# Pairing strands with a DUF5625 protein

An exposed β-strand poses a particular chemical problem. Its backbone offers hydrogen bonds that almost any sequence could satisfy, so a binder must draw its specificity from side chains that fit the neighboring surface. Here that surface mixes aromatic, aliphatic and charged residues, and belongs to a DUF5625 domain-containing protein from Morganellaceae. All structures and effects described here come from structure prediction, and none has been measured in a binding experiment.

Target sequence: MSHSGQSVEFNFELSKRKAGDYQFALLLDKGNDYEEMKRRLDLFGDINKDGIVTPISLQIVKDGTIFFDEKINAGGLGWGQSFDYEGRRINMAVRNIKILELPPGRYSAVITTLENVPAFNGIESFVELTYFNPKI

Starting minibinder, 70 residues: MTFKFDDDDDDLIVVLNYDDDGNTEIIFIFDDDDDDDDDLVTITALSNAKLVGESADPDTGSFTVAFLLN

Predicted complex (target, then binder):
């Protein structure tokens, strides 16, 4: 992700049993080459360092009404994650955007990049939604 | 088209549907042999959003979905 105006839009519906804590996160491909991975991790930061910040718009509409609409200067990393995608394993760094408690309802979410980040040129990026069921 | 992923205990079914407009619908069904219609999550990616990965844990009911940022 290196350009402003890149976006993801998706809808979801939450039942009473799936209401709870949801994380919206940015996934950043670490690459498969050791030296490139080291270079990218310096760009991304870690749990204590923001690295190069990525301004993100997160807009969430619930049942036709704006539920959340903020600009977030996303930075740093949490734990890594991997997917199998198009016959290859992608190792990703997870960067938090926002964790929100979502009640039951019908949702639409739009995540949009807000400025150019030339240092991230050629780095594949993804948006992730994760439900955490802490069982309380 | 419907694709089902299943394991040994039938607690989780993942349904992937592809509509004519290129949208992807992902349905997580967290259910066992009991009838409980509150365990359904439907996620529809709109327009050019491309599903890259999904996972779910039937023991906790947690799940994740990821889309290509383009």
């Amino acid at each position: 992700m290196s350009h402003s105006g890149q976006s993801v839009e998706f809808n979801f519906e939450l039942s009473k049993r799936k209401a709870g804590d949801y994380q919206f996160a940015l996934l950043l491909d670490k690459g498969n080459d050791y030296e490139e991975m080291k270079r990218r991790l310096d760009l991304f930061g870690d749990i204590n360092k923001d690295g190069i910040v990525t301004p993100i718009s997160l807009q969430i509409v619930k049942d036709g009404t704006i539920f959340f609409d903020e600009k977030i200067n996303a930075g740093g990393l949490g734990w890594g994650q991997s997917f199998d995608y198009e016959g290859r394993r992608i190792n990703m760094a997870v960067r938090n955007i926002k964790i929100l408690e979502l009640p039951p309802g019908r949702y639409s979410a739009v995540i949009t990049t807000l400025e150019n980040v030339p240092a991230f040129n050629g780095i594949e990026s993804f948006v992730e939604l994760t439900y955490f069921n802490p069982k309380i | 088209m419907t694709f089902k992923f299943d394991d040994d205990d039938d607690d989780l079914i993942v349904v992937l549907n592809y509509d004519d407009d290129g949208n992807t619908e992902i349905i997580f069904i967290f259910d066992d042999d009991d009838d409980d219609d509150d365990d359904l999550v439907t996620i529809t990616a709109l327009s050019n959003a491309k599903l890259v990965g999904e996972s779910a844990d039937p023991d906790t009911g947690s799940f994740t979905v990821a889309f290509l940022l383009n």

The binder's strand 3 pairs with the target around N11 and E13, while strand 5 runs along target V127 to Y131. Each variant is compared with the template, the best design so far. Substitutions always refer to the binder.

## Strand 5 and the neighboring loops

L46K/A49S/S62E is predicted to bind more tightly and becomes the template. Binder S62 offered hydrogen bonds to the backbone of target Y131 and N133. The longer glutamate keeps the N133 bond and lies against Y131, F132, N133 and I136. Binder S49 sits closer against target V8, and the backbone bond at position 46 moves from target E9 to N11. The added packing plausibly helps, although the substitutions share the credit.

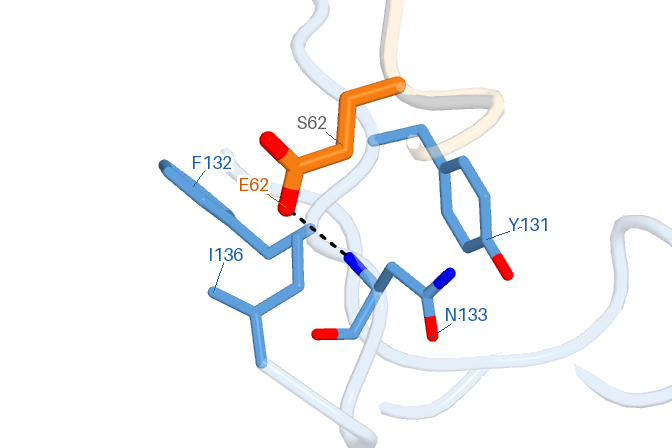
S62E beside target Y131, F132, N133 and I136, with the old side chain in gray, the new one in orange and target residues in blue. Each close-up shows one of several predicted models, with close polar atoms joined by dashes; some don't hold up in repeat predictions, and the text doesn't count them.

I43N/S47Q/F67M ranks far lower, and the binder can no longer be placed reliably. In the template, binder F67 pairs with target V127 and S47 bonds to the backbone of E9. Replacing a rigid ring with flexible methionine, while making position 43 polar, may undermine both pairing strands.

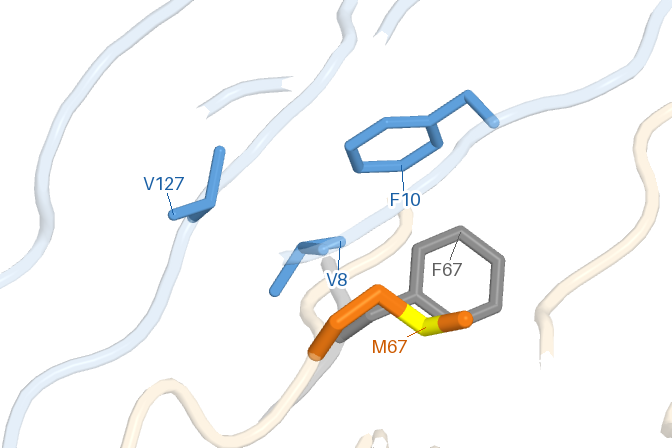
F67M with target V8, F10 and V127.

D35R/F63T is computed to be highly unfavorable, with no dependable binding arrangement. Binder D35 has no lasting target contact in this template, whereas F63 rests against target Y22 and Y131. Threonine suits a strand but cannot cover those rings, making the lost phenylalanine the likelier cause.

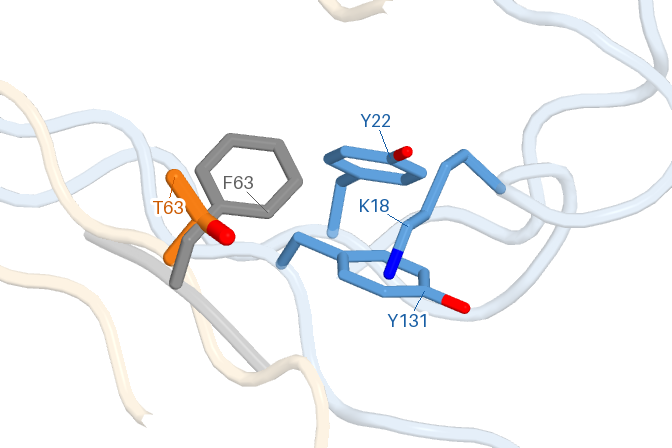
F63T with target K18, Y22 and Y131.

Predicted binding is weaker for F30Y/V52G/A66M. Binder Y30 keeps the contact with target K18, and M66 adds L27 and F126 to alanine's contacts. Glycine at 52, however, only grazes target Y85 and F126, which valine covered. That loss, with glycine's poor strand propensity, may outweigh the gains.

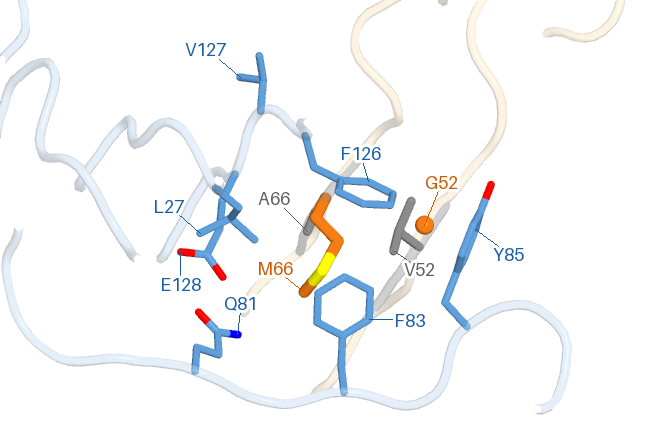
A66M and V52G amid target L27, F83, Y85, F126 and E128.

G61K/T64S ranks higher and is carried forward. Binder S64 trades threonine's hydrogen bond to target T130 for packing against E128 and T130, while K61 loses glycine's backbone bond to K18. Elsewhere, binder I43 gains target F10, F63 gains K18, and L69 gains T113. The benefit may come from a small resettling of the interface, since the local contacts hardly explain it.

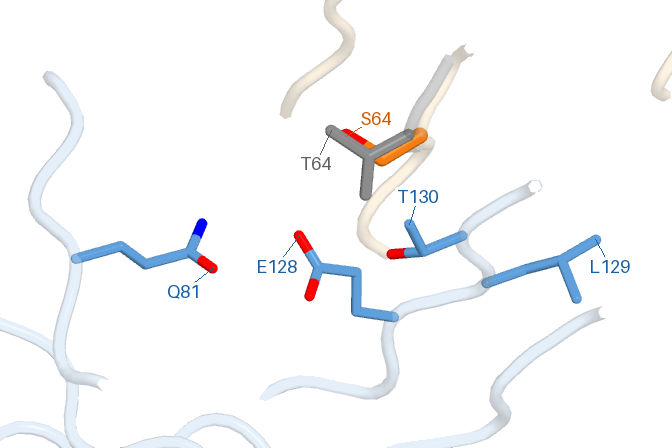
T64S near target Q81, E128, L129 and T130.

## The C-terminal segment and the strands beside it

A66M/L69N is predicted to be tolerated, with no clear gain, so the template stays. Binder M66 packs against target L27 and E128, which alanine only brushes. N69 keeps the backbone pairing with target S125 and adds a hydrogen bond to it, but gives up leucine's contacts with M1, Q6, S7, V8 and T113. Gains and losses may cancel.

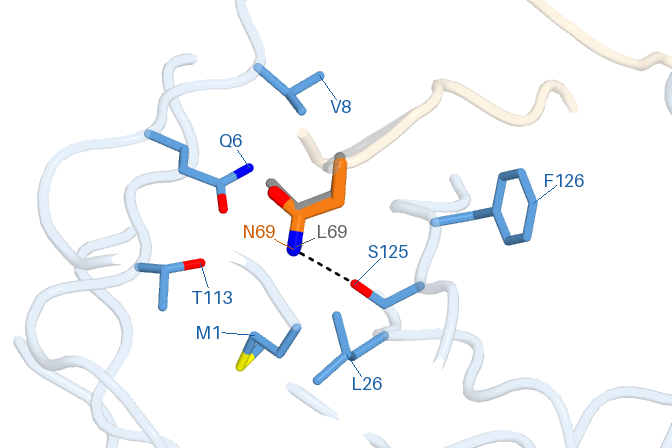
L69N among target M1, Q6, V8, T113, S125 and F126.

D33Q/V65Y/A66R is predicted to be severely damaging and yields no trustworthy complex. Binder D33 has no regular partner, but V65 pairs with target L129. Tyrosine may crowd that pairing, and arginine at 66 would bring a charge close to nonpolar target L27.

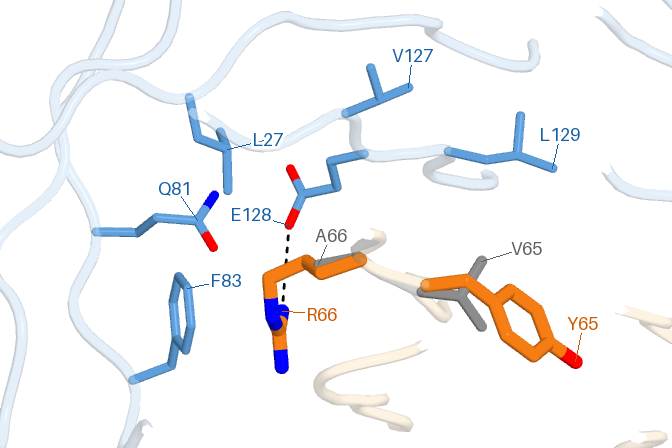
A66R and V65Y near target L27, F83, V127, E128 and L129.

F30W/S49R/N70V ranks much lower. Binder W30 still meets target K18, and R49 exchanges serine's hydrogen bond to E9 for bonds to Q6 and S7. V70 bonds to target S125 through its backbone but has no polar side chain to offer. Binder T42 also loses its pairing with target E13, D35 its salt bridge with R17, and I43 its contact with F10, suggesting that the strand 3 side loosens.

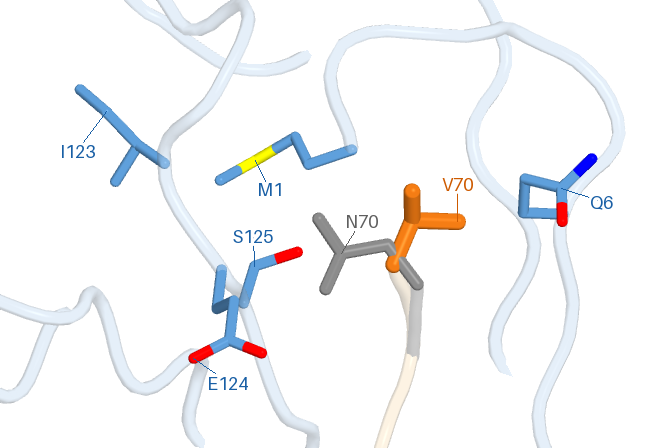
N70V beside target M1, Q6, E124 and S125.

With T42N/T44L/S64N, predicted binding is much weaker and the binder's position is uncertain. Binder T42 and T44 pair with target E13 and N11. These are backbone bonds, but side chains still matter, because β-branched threonine favors the extended shape they require. Asparagine favors it less, and may also fit poorly where S64 meets target E128 and T130.

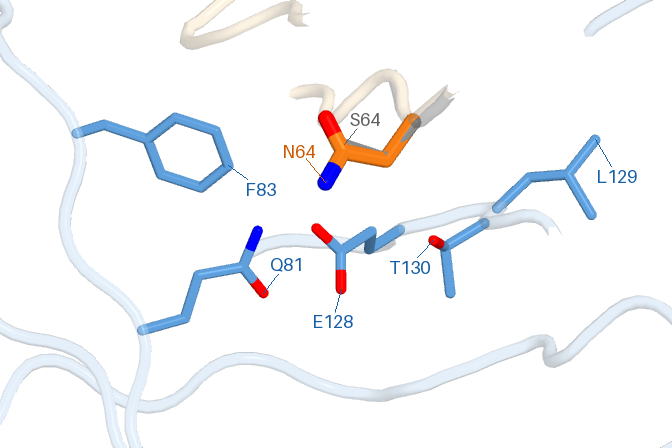
S64N near target Q81, E128, L129 and T130.

V52Y/V65W is computed to be strongly unfavorable, leaving no convincing docked structure. Binder V52 already contacts target Y85 and F126, and V65 pairs with L129. Large rings at these positions may hold the backbones too far apart.

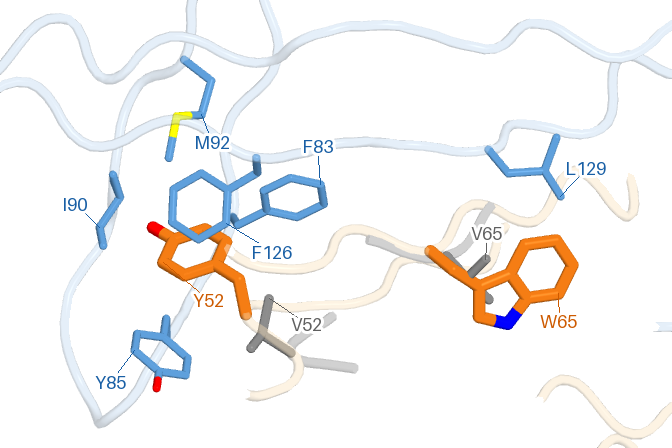
V52Y and V65W with target F83, Y85, F126 and L129.

F63G/S64D/A66I is predicted to bind far more weakly, again without a reliable placement. Glycine removes the ring that contacts target K18, Y22 and Y131, and aspartate puts a negative charge beside target E128. Either could be costly, so little can be inferred about I66.

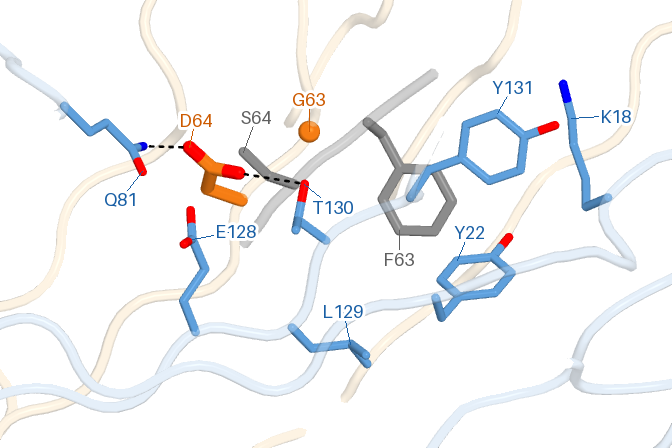
S64D and F63G with target K18, Y22, E128, T130 and Y131.

## The chain ends and acidic loop

V41Q/N70D ranks far below the template despite making new contacts. Binder Q41 reaches target K16 and K18, and D70 bonds to the backbone of target M1 and S2. Meanwhile, the salt bridges from binder D35 to target R17 and from D39 to K18 disappear. The new polar contacts may be poor compensation for those charge pairs.

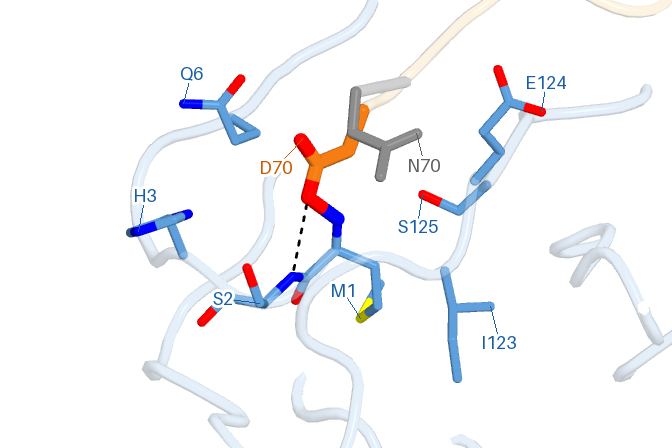
N70D beside target M1, S2, Q6 and S125.

Predicted binding is stronger with M1P/A66I, which becomes the template. Binder position 1 makes no persistent target contact before or after. I66 packs against target L27, F83, F126 and E128, a patch that alanine scarcely reaches, and binder N70 gains a backbone bond with S125. Isoleucine combines nonpolar bulk with a preference for strands, so it is the probable contributor, though proline's effect is not separated.

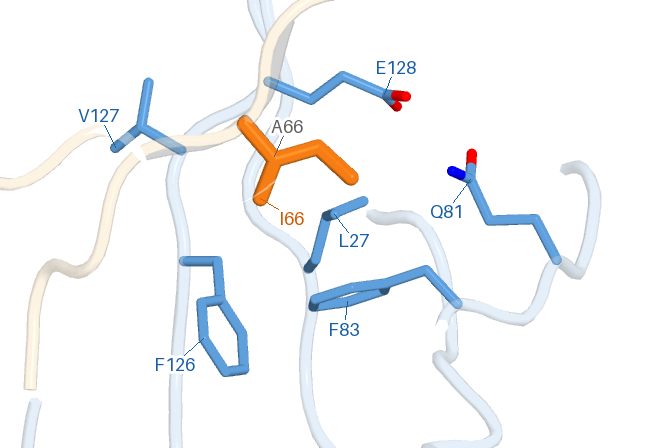
A66I against target L27, F83, F126 and E128.

## Side chains along strands 3 and 5

F63V/I66M/F67M is predicted to be very damaging, and no credible complex emerges. It removes the binder's rings from both the target's Y22/Y131 patch and its V8/F10 patch, and replaces the isoleucine between them. The new side chains are all nonpolar, which suggests that shape matters as well as hydrophobicity.

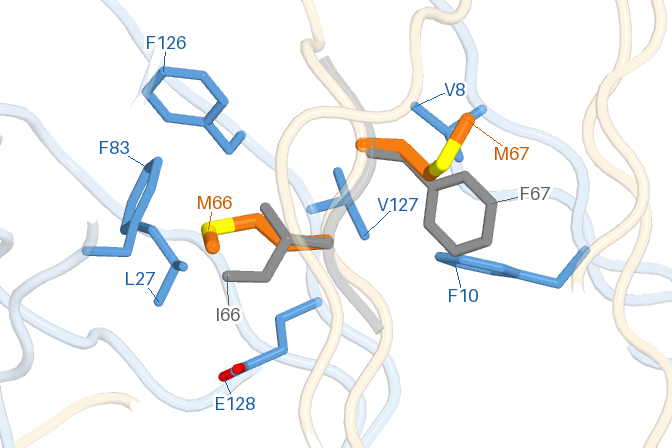
I66M and F67M with target V8, F10, L27, F83 and F126.

I43Y/A45L/E62M ranks much lower. Binder Y43 keeps target F12 but exchanges F10 for L129, and L45 finds little to touch. M62 retains only F132 from glutamate's contacts and loses the hydrogen bond to N133. Binder K46 also parts from target E9, and F63 from Y22, so the extra bulk may displace both strands.

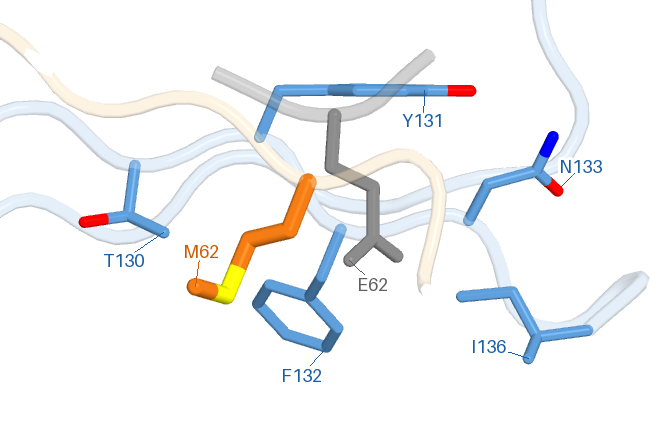
E62M near target Y131, F132, N133 and I136.

D11E/S47N leaves predicted binding essentially unchanged and is not kept. Binder position 11 has no stable target contact with either acid. N47 touches target E9, where serine in this template has no steady partner, but this loop contact appears to add little.

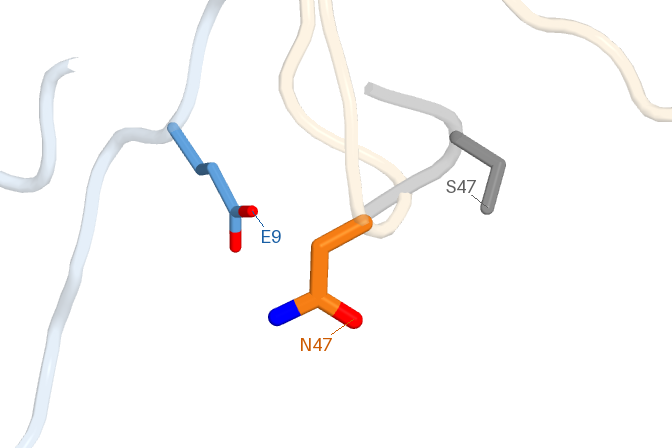
S47N beside target E9.

## The whole interface

The best design carries M1P/L46K/A49S/G61K/S62E/T64S/A66I. It is predicted to bind much more tightly than the starting design, and its interface is modelled with confidence.

Final sequence: PTFKFDDDDDDLIVVLNYDDDGNTEIIFIFDDDDDDDDDLVTITAKSNSKLVGESADPDTKEFSVIFLLN

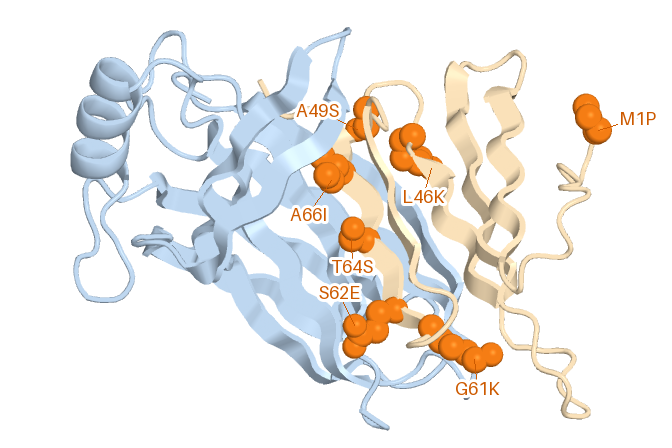
The final complex, with the target in pale blue, the binder in pale orange and side chains that differ from the start as orange spheres.

The predictions favor a binder that preserves both strand pairings: T42 and T44 with target E13 and N11, and positions 63, 65, 67 and 69 with target Y131, L129, V127 and S125. They favor phenylalanine at 63 against target Y22 and Y131, and at 67 against V8 and F10. Branched aliphatic residues suit the other central positions, with isoleucine at 43 against target F10 and F12, valine at 52 and 65, and isoleucine at 66 over target L27, F83 and F126.

Around this core, the preferred design has glutamate at 62 reaching target N133, a small serine at 64, asparagine at 70 and an acidic loop facing target R17 and K18. The predictions argue against removing the phenylalanine rings, placing large aromatics at 43, 52 or 65, putting asparagine or aspartate at 64, and trading the loop's salt bridges for peripheral contacts. Because every variant combines substitutions, these preferences remain inferences about the individual positions.